Q: What is the target, and where does the binder sit on it?

A: The target is the mRNA interferase HicA from an unclassified Breznakia. The binder, a nanobody, covers a patch made of a helical surface, neighbouring strands and a loop. Every structure and binding change described here is computed, and none is measured.

Q: Here are the sequences, each numbered sequentially rather than by an antibody scheme.

HicA: MPYTPGEMMRLLNRNGFTCIRVRGSHYRFYNKSSKRSVTVPNHSKDLKKGTEHQILKDAGLLHLKK

Starting nanobody: EVQLVESGGGLVQAGGSLRLSCAASGSPGSSFVMRWYRQAPGKQRELVASIYLGGGTEYVDSVKGRFTISRDNAENTLYLQMNSLKPEDTAVYYCWDFPNVGGGRSYWGQGTQVTVSS

Predicted complex (target, then binder):
């Protein structure tokens, strides 16, 4: 099952990311330690698998993919 | 479930100050984004200020330099310090919360009335 946007944001936060900006339905998260940025779209109940994969990859969290 | 309770509204003379508070319950983590909105009679609700978990703030131009948004992450409480109040600031002020729980949903408070007399 892919993460929902809310689940992804919570996962990011548990892994050192904080929300630094919102534009429309797009939530920008940043990790100060790794200097990585990712954007989570909050349009639907579930993230599409491609989007979920890319967010986890860019966050350095692919090991947490279900 | 997240519940938001605003307080601190009231009647104040032009040039005066008020401090609004919004207590968010049911949100054990720090909220990702919190905001103040306001709605004057006969007008659409407008964004007043935003504060992000990462520390950034944003304001509508008409309040910049006069209003300060802040939050207490430990208490999950949002504040709006309103200085140099003008009659045009008269509105119902609403707290808005996008919590670290709640499945990607936002929540609204019931509002607190601010009235600025000339």

How do they meet?

A: In the nanobody's CDR1, F32 rests against HicA's M9, N13, C19 and F29, and V33 against its Y27. In CDR2, Y52 lies along the target strand from C19 to V22, L53 touches target T18, and G54 makes a backbone hydrogen bond with target C19. In CDR3, F98 contacts HicA's M9 and Y27, N100 hydrogen-bonds to its N13, and the G104 backbone to its N42. This design starts as the incumbent, the best so far, on which each variant is built.

Q: What does F98H do in CDR3?

A: Computed binding goes down sharply. The phenylalanine lies against target M9 and Y27, while the smaller, more polar histidine yields no reliable pose. Lost hydrophobic packing may matter in this setting.

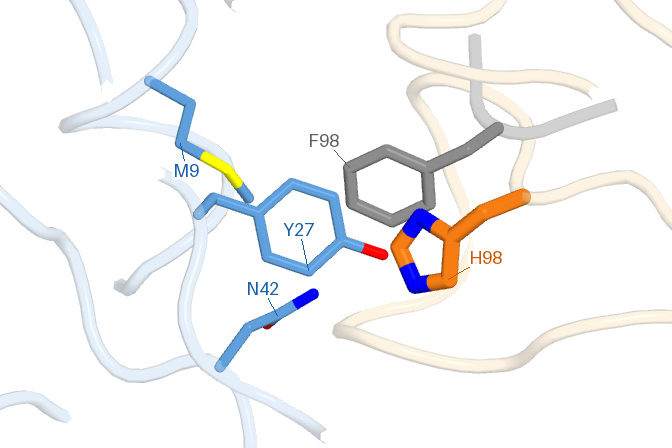
F98H beside target M9, Y27 and N42, with the old side chain gray, the new one orange and target residues blue. These views use one predicted model apiece and draw its polar contacts as dashes; the description keeps to bonds found in a majority of the models.

Q: And L53K in CDR2?

A: Computed binding goes down. Leucine touches T18 on the target's strand, whereas lysine leans on its helical N13. That contact apparently does not repay the loss of strand packing.

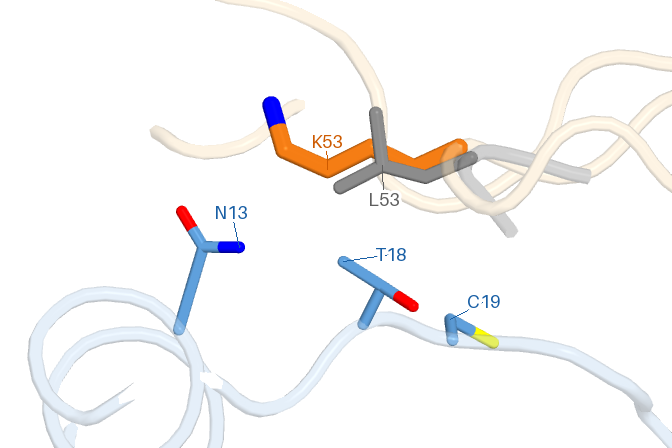
L53K with target N13, T18 and C19.

Q: What about F98H/G103P?

A: Computed binding goes far down. In the incumbent, F98 meets target M9 and Y27, and G103 grazes target G6. The variant has no dependable pose, so adding a stiff proline does not by itself rescue the histidine.

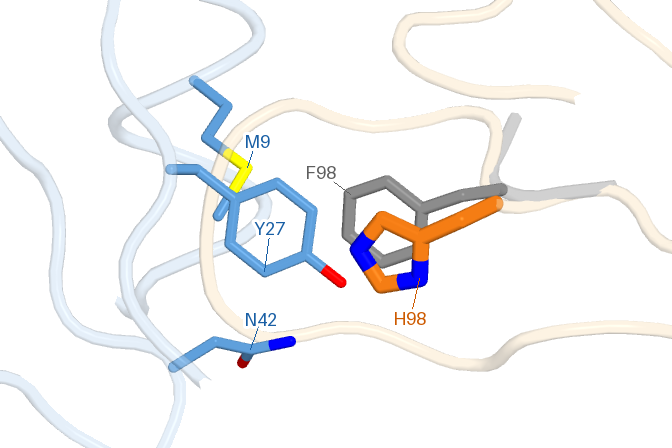
F98H, overlaid on the earlier design's pose, with target M9, Y27 and N42.

Q: How does P28I/V101K fare?

A: Computed binding goes up, making this the incumbent. Position 28 in CDR1 has no lasting target contact before or after, and position 101 in CDR3 gives up a faint touch on target R10. The binder's V33 gains packing against target V22, but the contacts do not reveal which mutation helps.

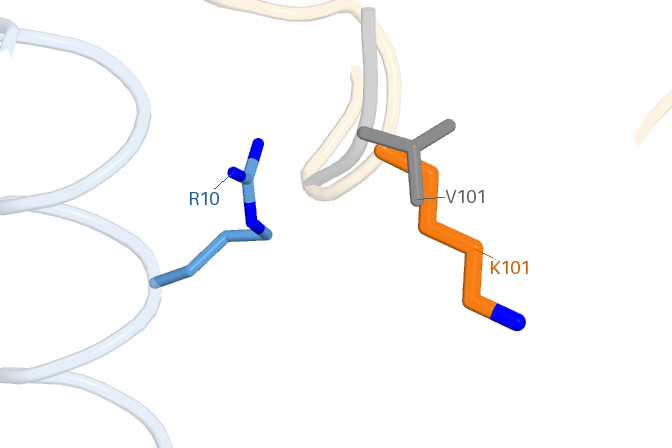
V101K with target R10.

Q: What comes of Y52M/L53S/K101T?

A: Together they send computed binding down. M52 keeps target C19 and I20 but loses tyrosine's contacts with R21 and V22. S53 trades packing on target T18 for a hydrogen bond to the C19 backbone, and the T101 backbone bonds to target R10. Elsewhere, binder V33 and G102 gain contacts with target Y27 and E7, respectively, while binder F32 leaves C19. Thinner coverage of the strand may outweigh the gains, though no single mutation can be blamed.

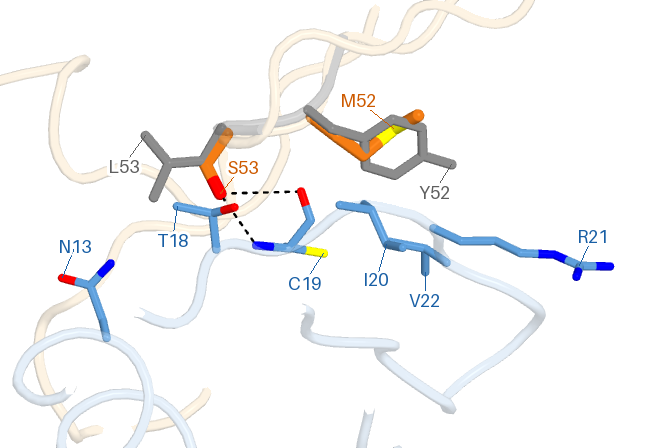
Y52M/L53S with target N13 and T18 through V22.

Q: What happens with G104N in CDR3?

A: Computed binding goes down. Asparagine keeps the backbone bond to target N42, touches P5, and hydrogen-bonds to the target backbone at G6 and K45. Binder F32 and G103 also reach target R10. These added contacts leave the decline unexplained.

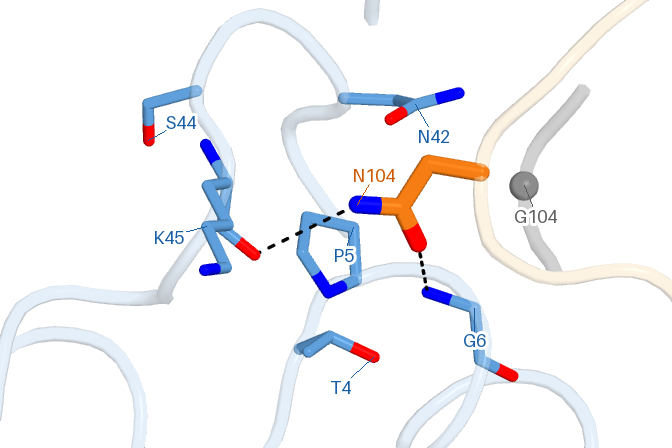
G104N with target T4, P5, G6, N42, S44 and K45.

Q: And G54Y in CDR2?

A: It takes computed binding down steeply. Glycine pairs backbone to backbone with target C19, and with tyrosine no trustworthy pose emerges. A bulky ring probably cannot fit where the chains approach so closely.

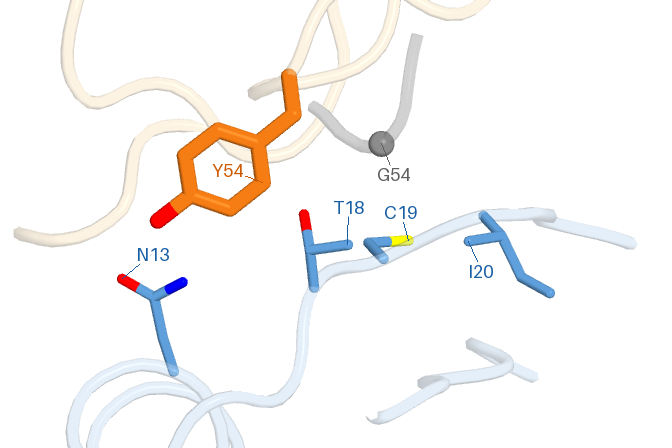
G54Y with target N13, T18, C19 and I20.

Q: What does F98H/G103P/G104N give?

A: Computed binding goes up, and all three mutations join the incumbent. H98 loses target M9 but stays against Y27 and now hydrogen-bonds to it. P103 brushes target R10 instead of G6. N104 rests on target G6 and bonds to N42, replacing glycine's backbone bond. Binder F32 leaves target N13 and, along with V33, gains target Y27, while binder R35 bonds to the target's V22 backbone.

F98H, F98H/G103P and G104N each lower computed binding in their earlier settings, so the mutations seem to depend on their neighbours. Perhaps proline shapes the loop so that both polar side chains find partners.

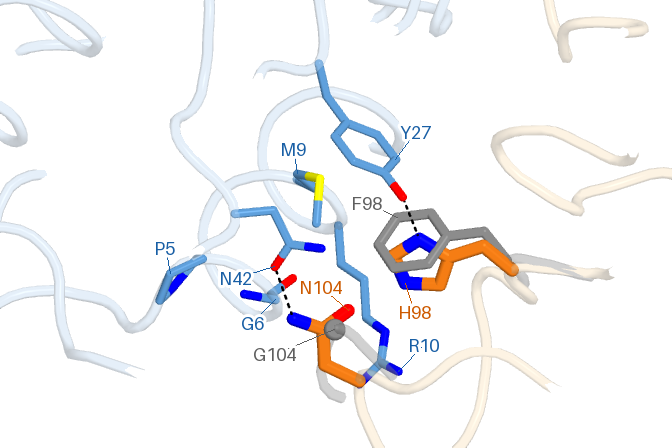
F98H/G104N with target P5, G6, M9, R10, Y27 and N42.

Q: How about Y52T?

A: Computed binding goes down. Threonine touches target C19 through R21 and bonds to the C19 backbone, but lacks tyrosine's hold on V22. Binder R35 and L53 also lose their bonds to that strand. The short side chain seems unable to span it.

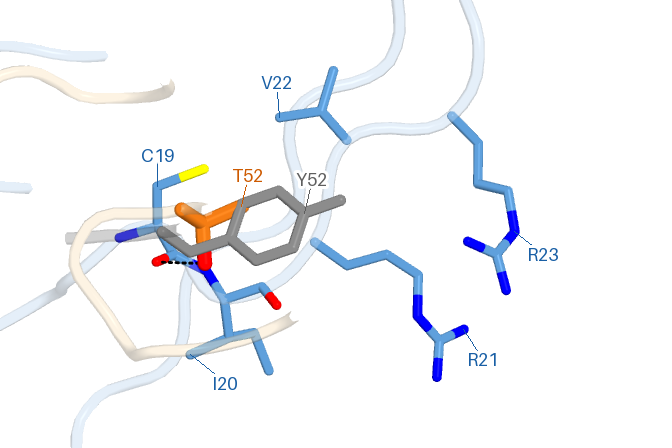
Y52T with target C19 through R23.

Q: What is the effect of N104S?

A: Computed binding goes down a long way. Serine only skims target G6 and M9, giving up asparagine's packing on G6 and bond to N42. Although binder F32 gains target R10, this version of CDR3 appears to need the amide's reach.

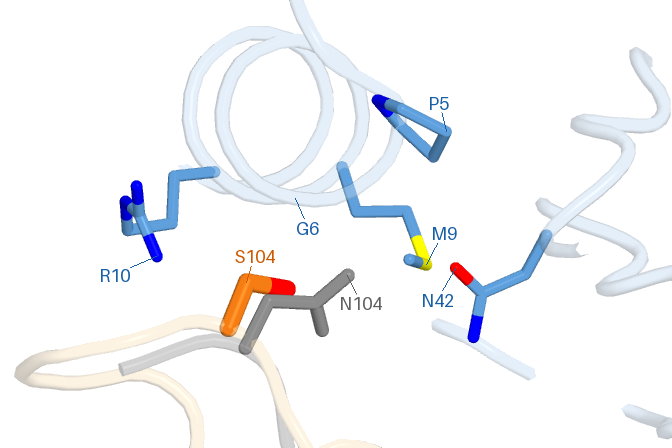
N104S with target P5, G6, M9, R10 and N42.

Q: And V33G in CDR1?

A: That brings computed binding far down. Valine sits against target V22 and Y27, whereas glycine makes no stable contact, probably leaving a gap over those hydrophobic surfaces.

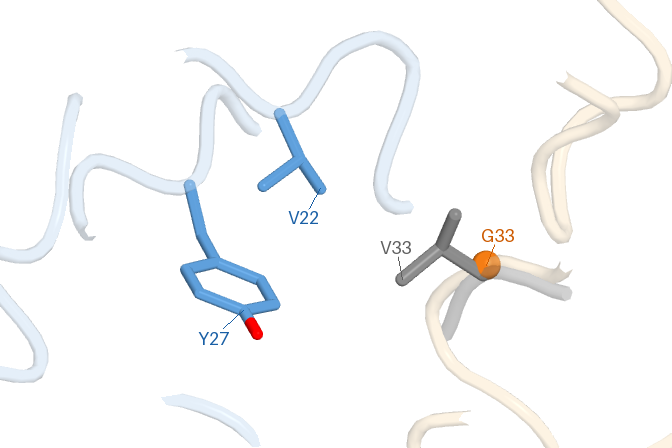
V33G with target V22 and Y27.

Q: What does G54P do?

A: Computed binding holds about level, and the incumbent keeps glycine. Proline, which has no backbone NH, loses the bond to target C19 but lies against T18. Binder R35 gains packing on target V22, while binder L53 loses T18 and C19, and N100 its bond to target N13. The new packing may offset these losses.

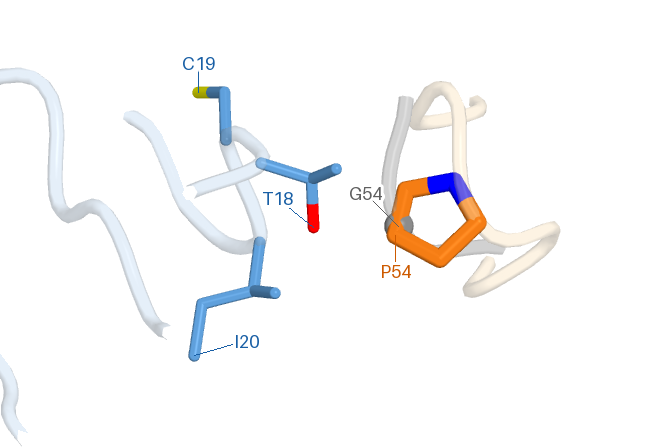
G54P with target T18, C19 and I20.

Q: How does L53Q turn out?

A: Computed binding goes up, and the variant becomes the incumbent. Glutamine retains leucine's packing on target T18 and backbone pairing with C19. It adds packing on C19 and hydrogen bonds to both N13 and the C19 backbone, though binder Y52 loses its C19 contact and V22 bond. Unlike lysine, glutamine engages the helix without leaving the strand, which plausibly explains the gain.

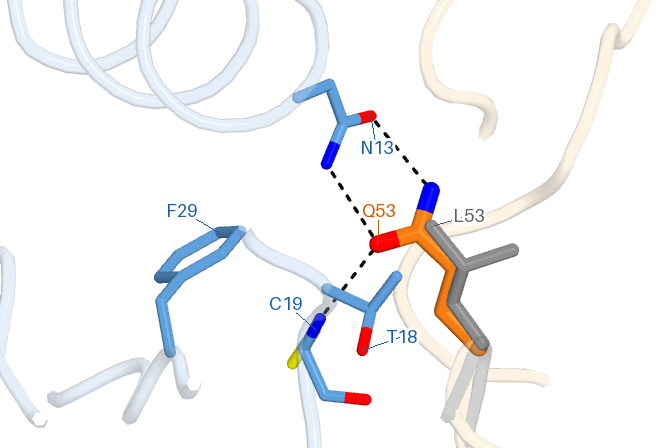
L53Q with target N13, T18, C19 and F29.

Q: What about Y52R?

A: Computed binding goes down heavily. Tyrosine covers target I20 through V22 and bonds to R23, while arginine gives no credible pose. Its positive charge may be repelled by the target's R21 and R23.

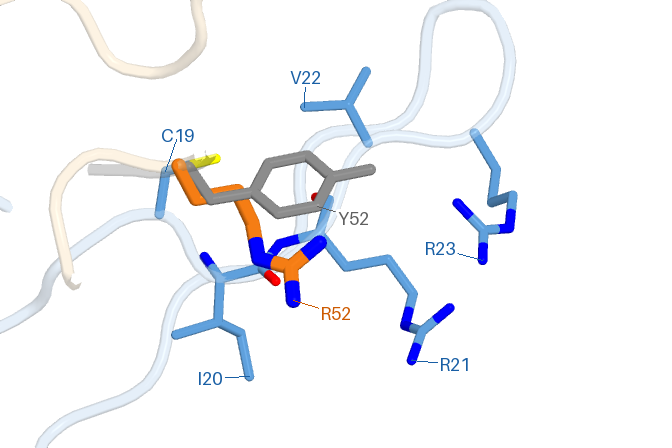
Y52R, overlaid on the earlier design's pose, with target C19 through R23.

Q: And H98W/N104G?

A: The pair drives computed binding far down. W98 touches target M9 in place of histidine's packing and bond with Y27. G104 merely grazes target R10, abandoning G6 and N42. Binder F32 and V33 lose target Y27 too, with F32 picking up R10 and N13. Disruption around Y27 is a likely cost, but either mutation could contribute.

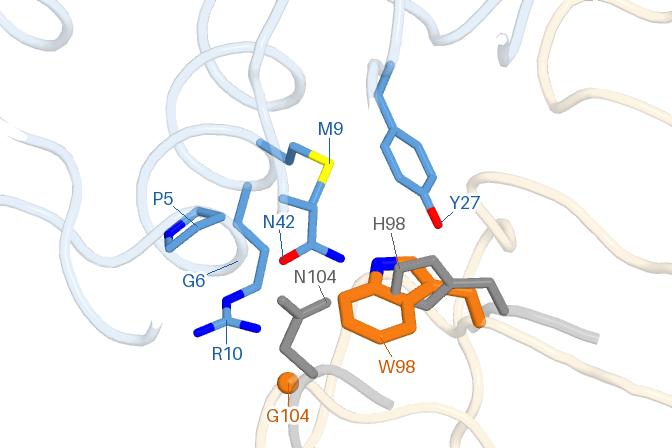
H98W/N104G with target P5, G6, M9, R10, Y27 and N42.

Q: What happens with F32I/Q53N/E58D?

A: Computed binding goes down. I32 keeps target M9, C19 and Y27 but misses F29. N53 still bonds to target N13 and C19, without glutamine's packing or backbone pairing. In CDR2, E58 forms salt bridges with target R21 and R23, whereas D58 scarcely reaches R21. Binder Y52 regains some strand contacts, yet the shorter side chains seem collectively to cost more.

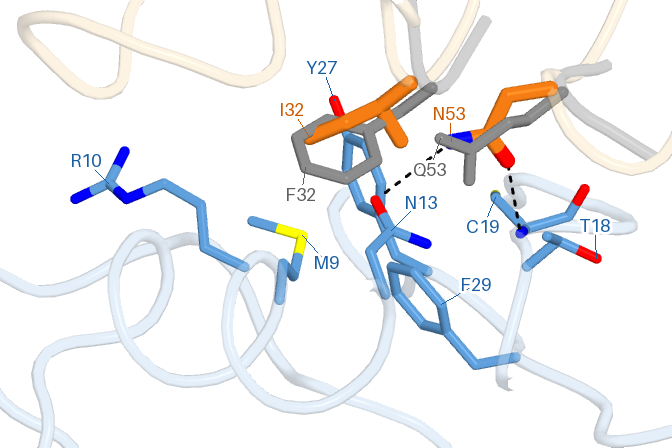
F32I/Q53N with target M9, R10, N13, T18, C19, Y27 and F29.

Q: How does F32G fare?

A: Computed binding goes down by a wide margin. The ring fills the space among target M9, C19, Y27 and F29, while glycine hardly meets C19. The pose moves, and binder H98, N100 and G102 lose contacts with target Y27, N13 and R10, respectively. This suggests that F32 anchors the wider interface.

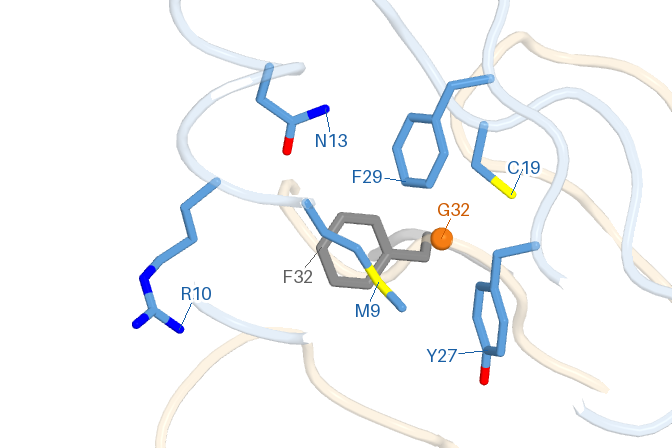
F32G with target M9, R10, N13, C19, Y27 and F29.

Q: And Y52F?

A: Computed binding is essentially unchanged, so tyrosine stays. Phenylalanine covers target I20, R21 and V22 in the same way but cannot bond to R23. The ring therefore seems to matter more than the hydroxyl.

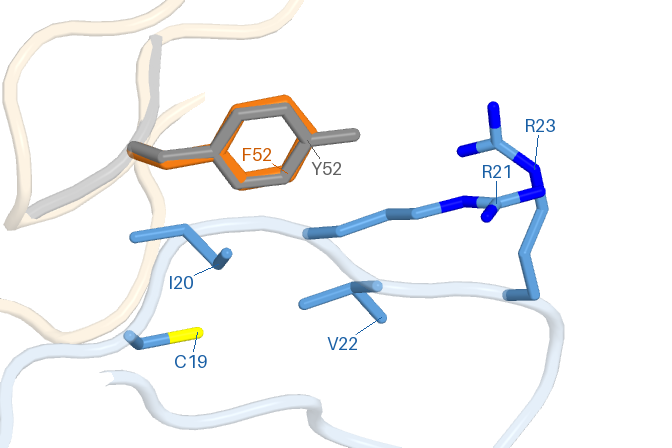
Y52F with target C19 through R23.

Q: What does E58I/G102A/N104Q do?

A: Computed binding goes down greatly. Uncharged I58 forfeits the salt bridges to target R21 and R23, and A102 loses the backbone bond to target R10. Q104 stays on target G6 without bonding to N42, and binder V33 loses target Y27. The missing polar links probably matter, though their shares cannot be separated.

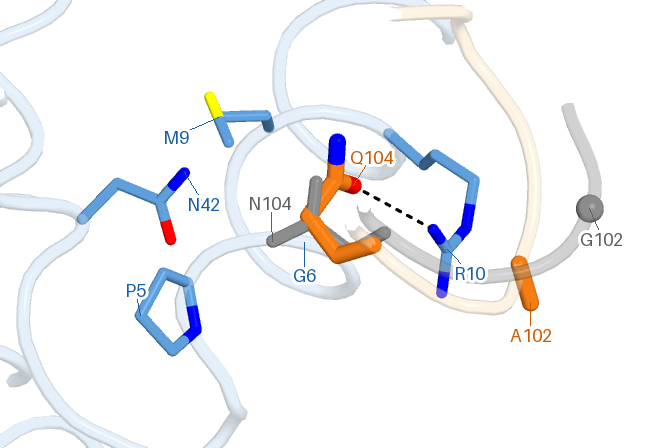
G102A/N104Q with target P5, G6, M9, R10 and N42.

Q: Which design is best overall?

A: The one carrying P28I/L53Q/F98H/V101K/G103P/G104N. Its computed binding is far above that of the start, and its interface is confidently predicted.

Its sequence: EVQLVESGGGLVQAGGSLRLSCAASGSIGSSFVMRWYRQAPGKQRELVASIYQGGGTEYVDSVKGRFTISRDNAENTLYLQMNSLKPEDTAVYYCWDHPNKGPNRSYWGQGTQVTVSS

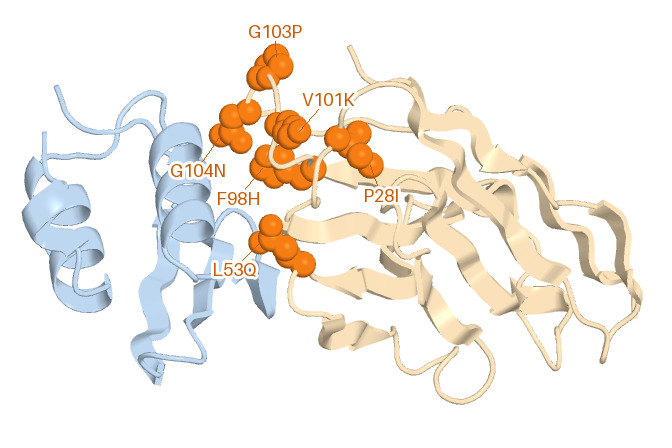
The whole final complex, with HicA pale blue, the nanobody pale orange and side chains that differ from the start as orange spheres.

Q: So what does this target want from a binder?

A: The predictions favor a hydrophobic centre, with the binder's F32 among target M9, C19, Y27 and F29, and its V33 against target V22 and Y27. Along the target strand, they favor an aromatic ring at binder position 52, a glutamine at 53 that also reaches target N13, and glycine or proline at 54. Binder E58 complements target R21 and R23, although no variant isolates its contribution. In CDR3, they favor H98, P103 and N104 as a set, with hydrogen bonds to target Y27 and N42.

They disfavor glycine at binder positions 32 and 33, a short or positive side chain at 52, lysine at 53, a bulky ring at 54, and adopting only part of the CDR3 set.